The binder covered a patch of Mini-ribonuclease 3 formed by two helical stretches and their neighbouring loops. Arginines, a lysine and glutamates lay there among a few hydrophobic side chains.

The target: MRKVQEVQMENTIENLLTLTAGKMNHKANTYSPLALAYIGDGVYEIFIRTYVMNKGNAPVNKLHKASRELVKASTQAKLYYAIEDILTEEEKAVLRRGRNAKSYSSPKNGDIGDYRHATGVEALIGYLYIDGQVERIKELIDLGLEKMSL

The starting design, a 94-residue minibinder: QIEFPNGMTVQQFINELPEEVSGLPFDLSEEAFDNSYSDEESKIAQEMIDDNGIFFKISLEDMLVLYKEALKQTDDPRVRRILRALIKILEKRI

Folding the sequences together gives this model.
């Protein structure tokens, strides 16, 4: 019989990702950069909303405002530069492949460089998520936000 | 028989092609491509090729074989120009 404490710790983290996403049917390196960014956008948002709520119990409109500032392309582009030097070669390849991918939709008046770098960050997060490296995602986001003084 | 990485189809592999390489005009003819890119543009393209090799876990020689096979299997003029550019860069590298 498994210990209740061990099961609760393991199930807390795994249950959140499994209940929201289920297990992926294919290996991380079989998805296109834009597909990786697609799922990485959602994963990043979960981490950011958790971060924002952990800073304090605030009215929901303030939570939305804070999370929008952290998920927008210009902030993700800064995150790209904040973490790139601490990535493995495999992680750098994923990041750059995502940055270099052509999007079929981009902001009409947005900075295309910011959008592309944000896509790189989201592709890396998607890759790590599918590969089961959830702790690495948290590490990179935490280090990046710290380096950006956030 | 040539197998594409991770069991993907030729079309899935073609969809992994870069849409743009900085400083390389993907819409140019093969003749214009040979005459128009610089050493810095080649370095950027080689970095992108290396990233694909790392991501797919294949050698540059195997990637060259795959691009040539994809070229045989597509009629799309835009895709063919991109593939020819990548093949040329790889052949220069190898």
């Amino acid at each position: 019989m498994r210990k209740v404490q061990e099961v609760q710790m393991e199930n807390t983290i795994e249950n959140l990702l499994t209940l929201t996403a289920g297990k992926m049917n294919h290996k991380a390196n079989t998805y296109s950069p834009l597909a990786l960014a697609y799922i990485g956008d959602g994963v990043y948002e979960i981490f950011i909303r958790t971060y924002v709520m952990n800073k304090g119990n605030a009215p929901v409109n303030k939570l939305h405002k804070a999370s929008r500032e952290l998920v927008k392309a210009s902030t993700q582009a800064k995150l790209y530069y904040a973490i790139e030097d601490i990535l493995t070669e495999e992680e750098k390849a994923v990041l750059r492949r995502g940055r270099n991918a052509k999007s079929y939709s981009s902001p009409k008046n947005g900075d295309i460089g910011d959008y592309r770098h944000a896509t790189g960050v989201e592709a890396l997060i998607g890759y790590l998520y599918i590969d089961g490296q959830v702790e690495r995602i948290k590490e990179l986001i935490d280090l990046g936000l710290e380096k950006m003084s956030l | 028989q040539i197998e594409f990485p991770n069991g993907m189809t030729v079309q899935q592999f073609i969809n992994e092609l870069p849409e743009e390489v900085s400083g390389l005009p993907f819409d140019l003819s093969e003749e214009a491509f040979d005459n128009s890119y610089s050493d810095e543009e080649s370095k950027i393209a080689q970095e992108m090729i290396d990233d694909n090799g790392i991501f797919f876990k294949i050698s540059l020689e195997d990637m060259l074989v795959l691009y040539k096979e994809a070229l045989k299997q597509t009629d799309d003029p835009r895709v063919r120009r991109i593939l020819r550019a990548l093949i040329k860069i790889l052949e220069k590298r190898i």

Nothing here was measured: all structures and binding effects were computational predictions. Every substitution was made in the binder, on the running best, which began as the starting design.

## Positions 6 and 16

We begin with N to L at position 6 and E to W at position 16. N6 had hydrogen-bonded to the target's N29, while E16 bonded to its S32 backbone and formed a salt bridge with R97. Predicted affinity worsened. No reliable pose emerged; lost polar bonds or tryptophan's bulk might have been responsible.

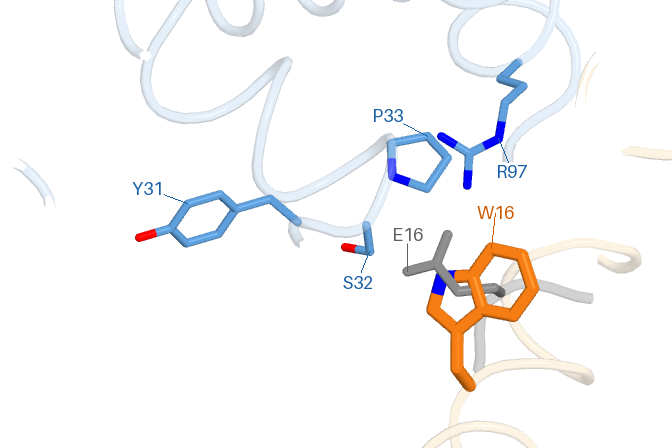
E to W at position 16 near target Y31, S32, P33 and R97, with the old side chain gray, the new orange and the target blue. Dashes in these pictures mark polar contacts in a single prediction; the description keeps to bonds found in a majority of the models.

## Position 56

Next came F to E at position 56, on the second helix, where F56 had only grazed the target's N29 and R97. With glutamate installed, the model predicted an inferior binder and could not place it confidently. Such faint contacts hardly explained that; perhaps the ring supported the binder's own fold.

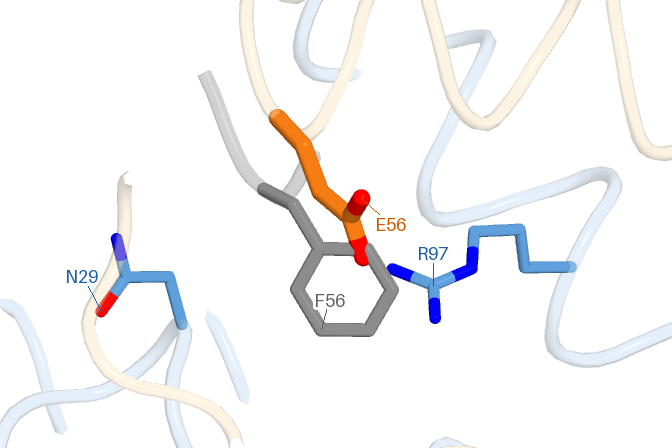
F to E at position 56, near target N29 and R97.

## Positions 19 and 51

This variant combined E to Q at position 19 with D to I at position 51. The acids had formed salt bridges with the target's K102 and R96, respectively. Computed affinity was reduced, and the pose became uncertain. Removing both charges probably suited this basic surface poorly, though their effects could not be separated.

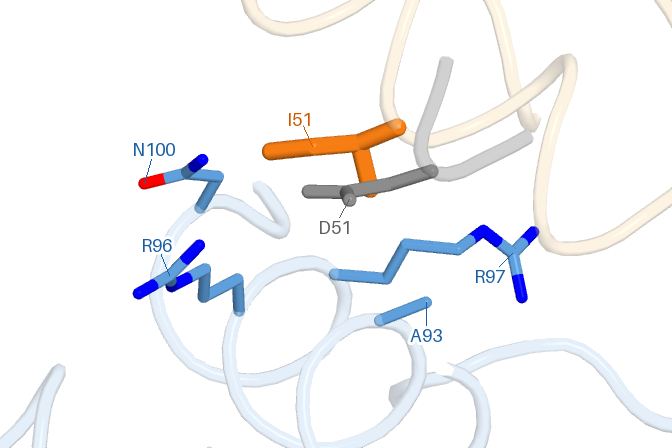
D to I at position 51, near target A93, R96, R97 and N100.

## Position 55

F to A at position 55 replaced a ring nestled against the target's N29, L36, V94, R97 and Y127. Predicted affinity fell. No dependable pose remained, presumably because a methyl group could not fill that partly hydrophobic space.

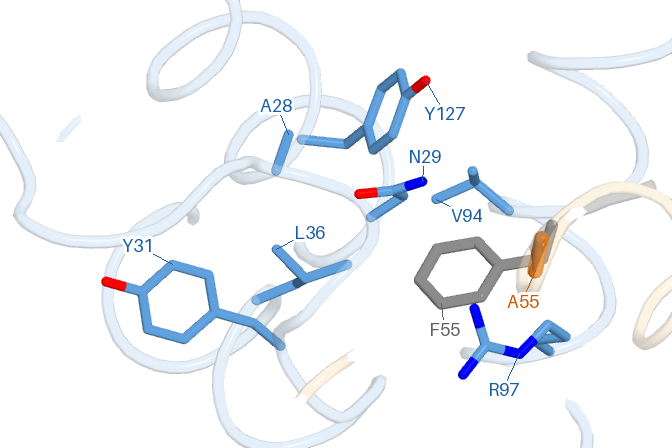
F to A at position 55, among target A28, N29, Y31, L36, V94, R97 and Y127.

## Position 19

E to Y at position 19, on the first helix, replaced the acid paired with the target's K102. The result was predicted to be a roughly equivalent binder, and was not kept. Tyrosine still lay against K102, so that salt bridge appeared dispensable.

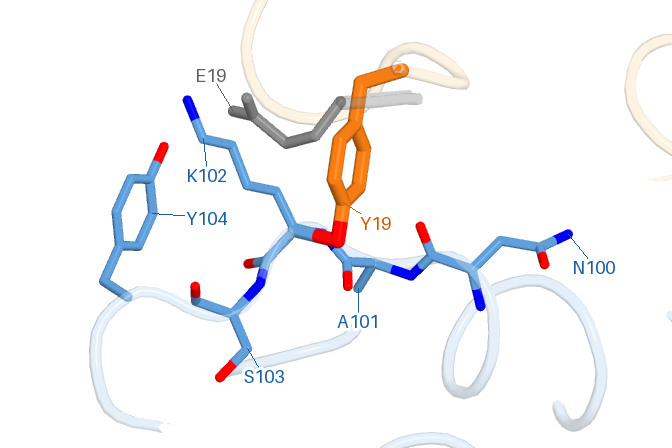
E to Y at position 19, beside target N100 through Y104.

## Positions 51 and 52

Here we had D to S at position 51 and N to D at position 52. D51 had paired with the target's R96, and N52 had hydrogen-bonded to its R97. Modelled affinity was reduced, without a trustworthy pose. Net charge was unchanged, suggesting that the placement of polar groups mattered.

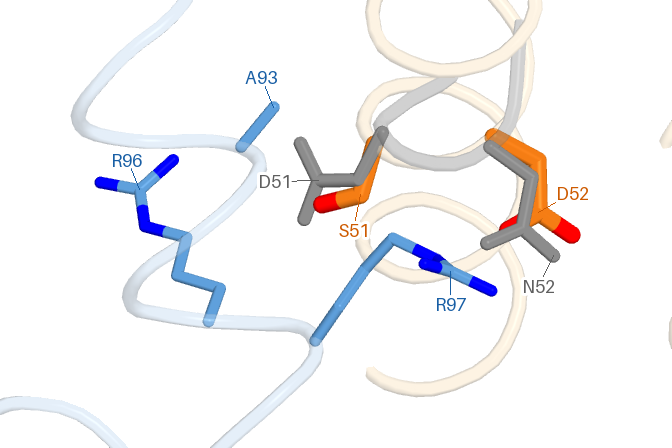
D to S at position 51 and N to D at position 52, near target A93, R96 and R97.

## Positions 16 and 19

E to Q at position 16 came with E to Q at position 19, replacing the acids that bridged to the target's R97 and K102. Predicted affinity improved, and this became the running best.

Q16 hydrogen-bonded to the target's T30 backbone, while Q19 rested on its L34 and made a backbone-to-backbone bond with K102. The binder's R78 also approached K102, a like charge. A better fit against the loops may have outweighed the lost salt bridges, but neither substitution could be credited alone.

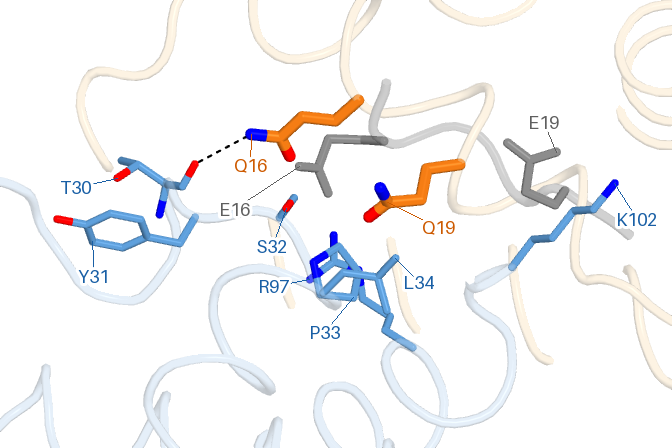
E to Q at positions 16 and 19, near target T30 through L34, R97 and K102.

## Position 54

I to N at position 54 altered a side chain lying against the target's E89, E90 and A93. With asparagine in place, the prediction was a far inferior binder, with no convincing pose. A small polar group probably covered the alanine and the glutamates' carbon chains poorly.

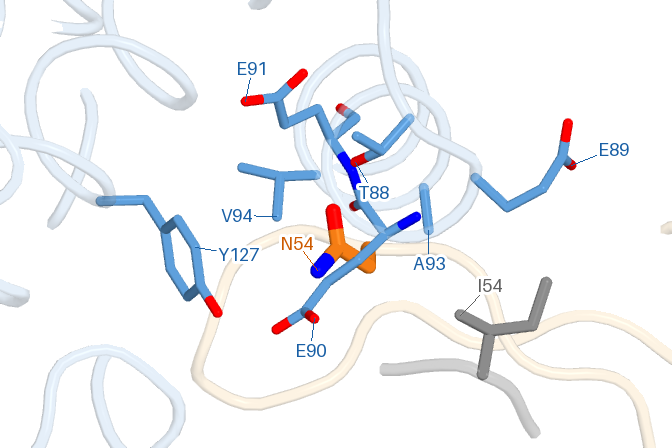
I to N at position 54, overlaid on the earlier pose, near target T88 through E91, A93, V94 and Y127.

## Positions 54 and 55

I to V at position 54 accompanied F to V at position 55. Together the old residues had covered the target's E89, E90, A93, V94 and Y127, among others. Computed affinity was sharply reduced, and the binder could not be reliably placed. Both positions stayed hydrophobic, so size or shape seemed to count too.

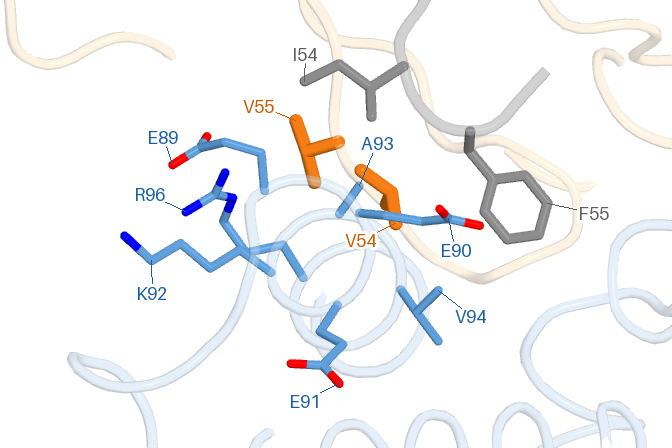
I to V at position 54 and F to V at position 55, overlaid on the earlier pose, near target E89 through V94 and R96.

## Position 22

S to A at position 22 removed a hydroxyl from a residue touching the target's K102. Predicted affinity held about level, and serine stayed. Alanine kept the contact. Elsewhere, the binder's F55 gained a backbone bond to target N29, Q16 lost its bond to target T30, and R78 left K102; these shifts may have balanced out.

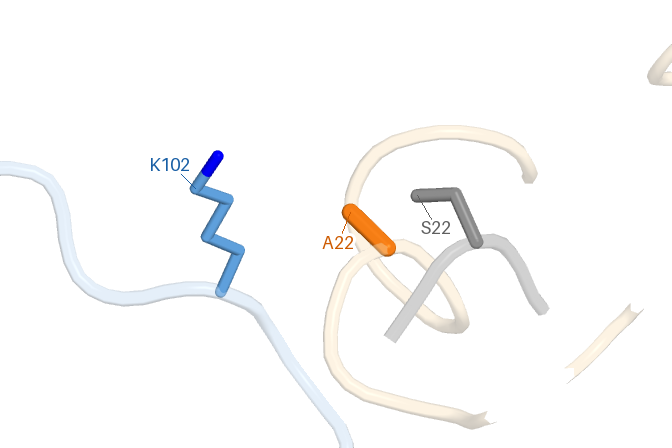
S to A at position 22, beside target K102.

## Position 19

Q to N at position 19 shortened the residue resting on the target's L34. The model expected a roughly equivalent binder, so glutamine remained. N19 touched the target's K102 instead, and again the binder's F55 gained a bond as Q16 lost one, plausibly an even trade.

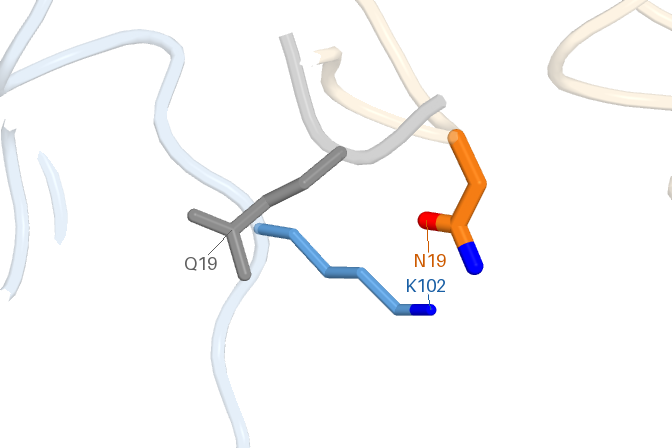
Q to N at position 19 beside target K102, with the old binder overlaid on the new pose.

## Position 47

E to Y at position 47 replaced a second-helix acid that formed salt bridges with the target's R96 and R99. Predicted affinity was greatly reduced, with no credible pose. A neutral ring apparently could not stand in for a charge between two arginines.

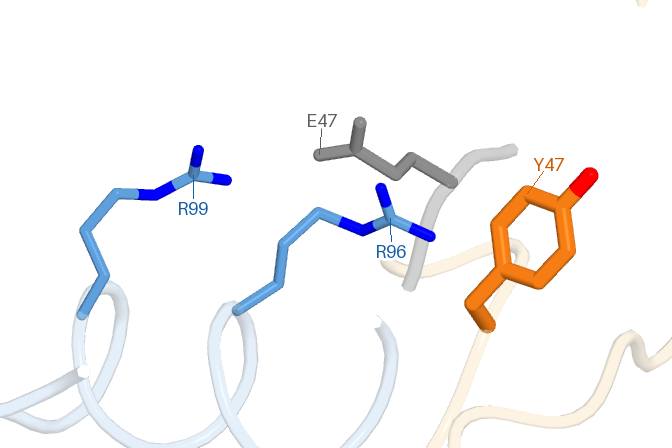
E to Y at position 47, overlaid on the earlier pose, near target R96 and R99.

## Positions 5 and 54

This variant joined P to A at position 5 with I to G at position 54. P5, in a loop, had just brushed the target's K27, whereas I54 lay on its E89, E90 and A93. Modelled affinity worsened, and the pose was unresolved. Glycine offers no side chain and destabilizes helices, making it the likelier cause, though it was not tested alone.

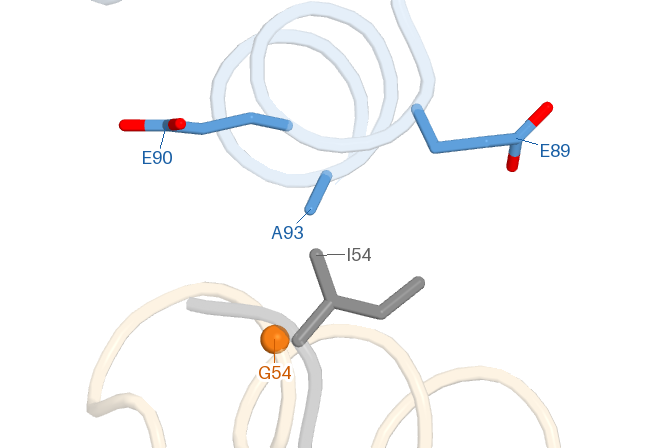
I to G at position 54, near target E89, E90 and A93.

## Positions 6 and 20

N to L at position 6 returned, with E to Y at position 20. N6 had hydrogen-bonded to the target's N29, and E20 had paired with its R97. The pair gave a predicted inferior binder, lacking a secure pose. Neither new side chain could reproduce those interactions, so either might have contributed.

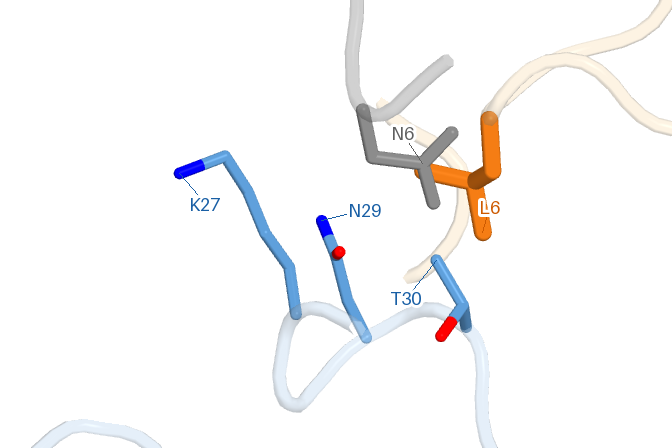
N to L at position 6, near target K27, N29 and T30.

## Position 54

I to Y at position 54 put an aromatic ring where isoleucine had touched the target's E89, E90 and A93. Computed affinity improved, giving a new running best.

Y54 itself touched only E89. However, the binder's S22, G23 and F55 gained hydrogen bonds with the target's K102, N100 and N29, respectively, and its R78 moved away from K102. Given the smaller residues tried here, bulk may have helped seat the whole binder.

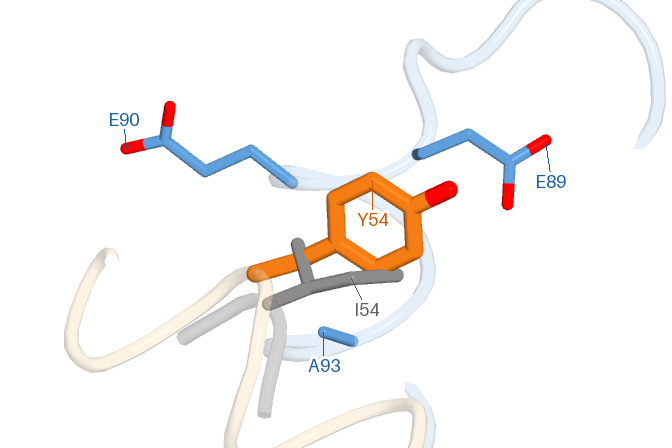
I to Y at position 54, near target E89, E90 and A93.

## Position 19

Q to E at position 19 restored the original acid. By now, Q19 was hydrogen-bonding to the target's S32 and resting on its L34. Predicted affinity improved greatly, and the substitution was kept.

E19 retained both contacts and added a hydrogen bond to the L34 backbone, without regaining its K102 salt bridge. Backbone NH groups at the start of a helix welcome a carboxylate, which may explain the gain. The earlier tolerance at this position suggested that the benefit depended on this pose.

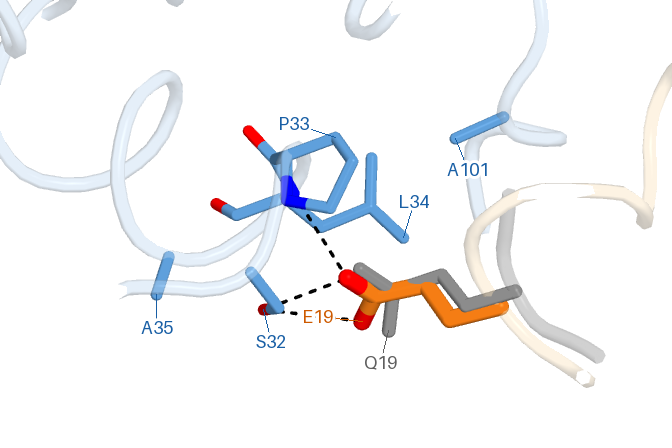
Q to E at position 19, near target S32 through A35 and A101.

## What the target asked for

That variant was the overall best, with a confidently modelled interface and far better predicted binding than the start. It differed only by E to Q at position 16 and I to Y at position 54.

Its sequence: QIEFPNGMTVQQFINQLPEEVSGLPFDLSEEAFDNSYSDEESKIAQEMIDDNGYFFKISLEDMLVLYKEALKQTDDPRVRRILRALIKILEKRI

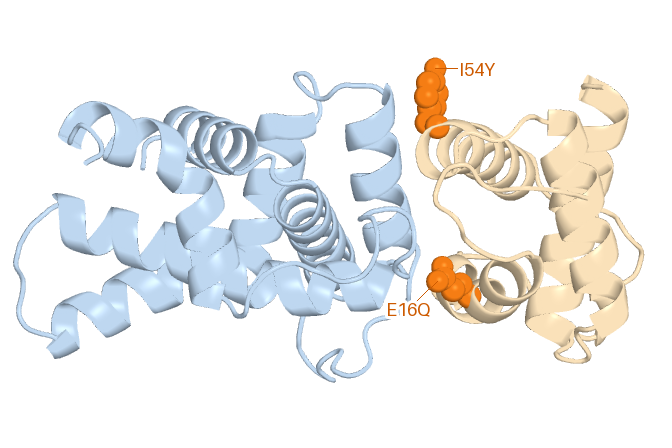
The final complex, with the target pale blue, the binder pale orange and the side chains that differ from the start as orange spheres.

On the binder's second helix, the predictions favored large rings: F55 against the target's L36, V94 and Y127, Y54 against its E89, and F56 alongside. They favored an acid at position 47 for the target's R96 and R99. The binder's D51, E20 and N52 also engaged arginines, though they were changed only in pairs.

Along the target's stretch from N29 to L34, the predictions favored hydrogen-bonding side chains, supplied by the binder's N6, Q16 and E19, with the clearest evidence for E19. They argued against shrinking positions 54 and 55, putting a charge at 56, or stripping the acids that faced the target's arginines.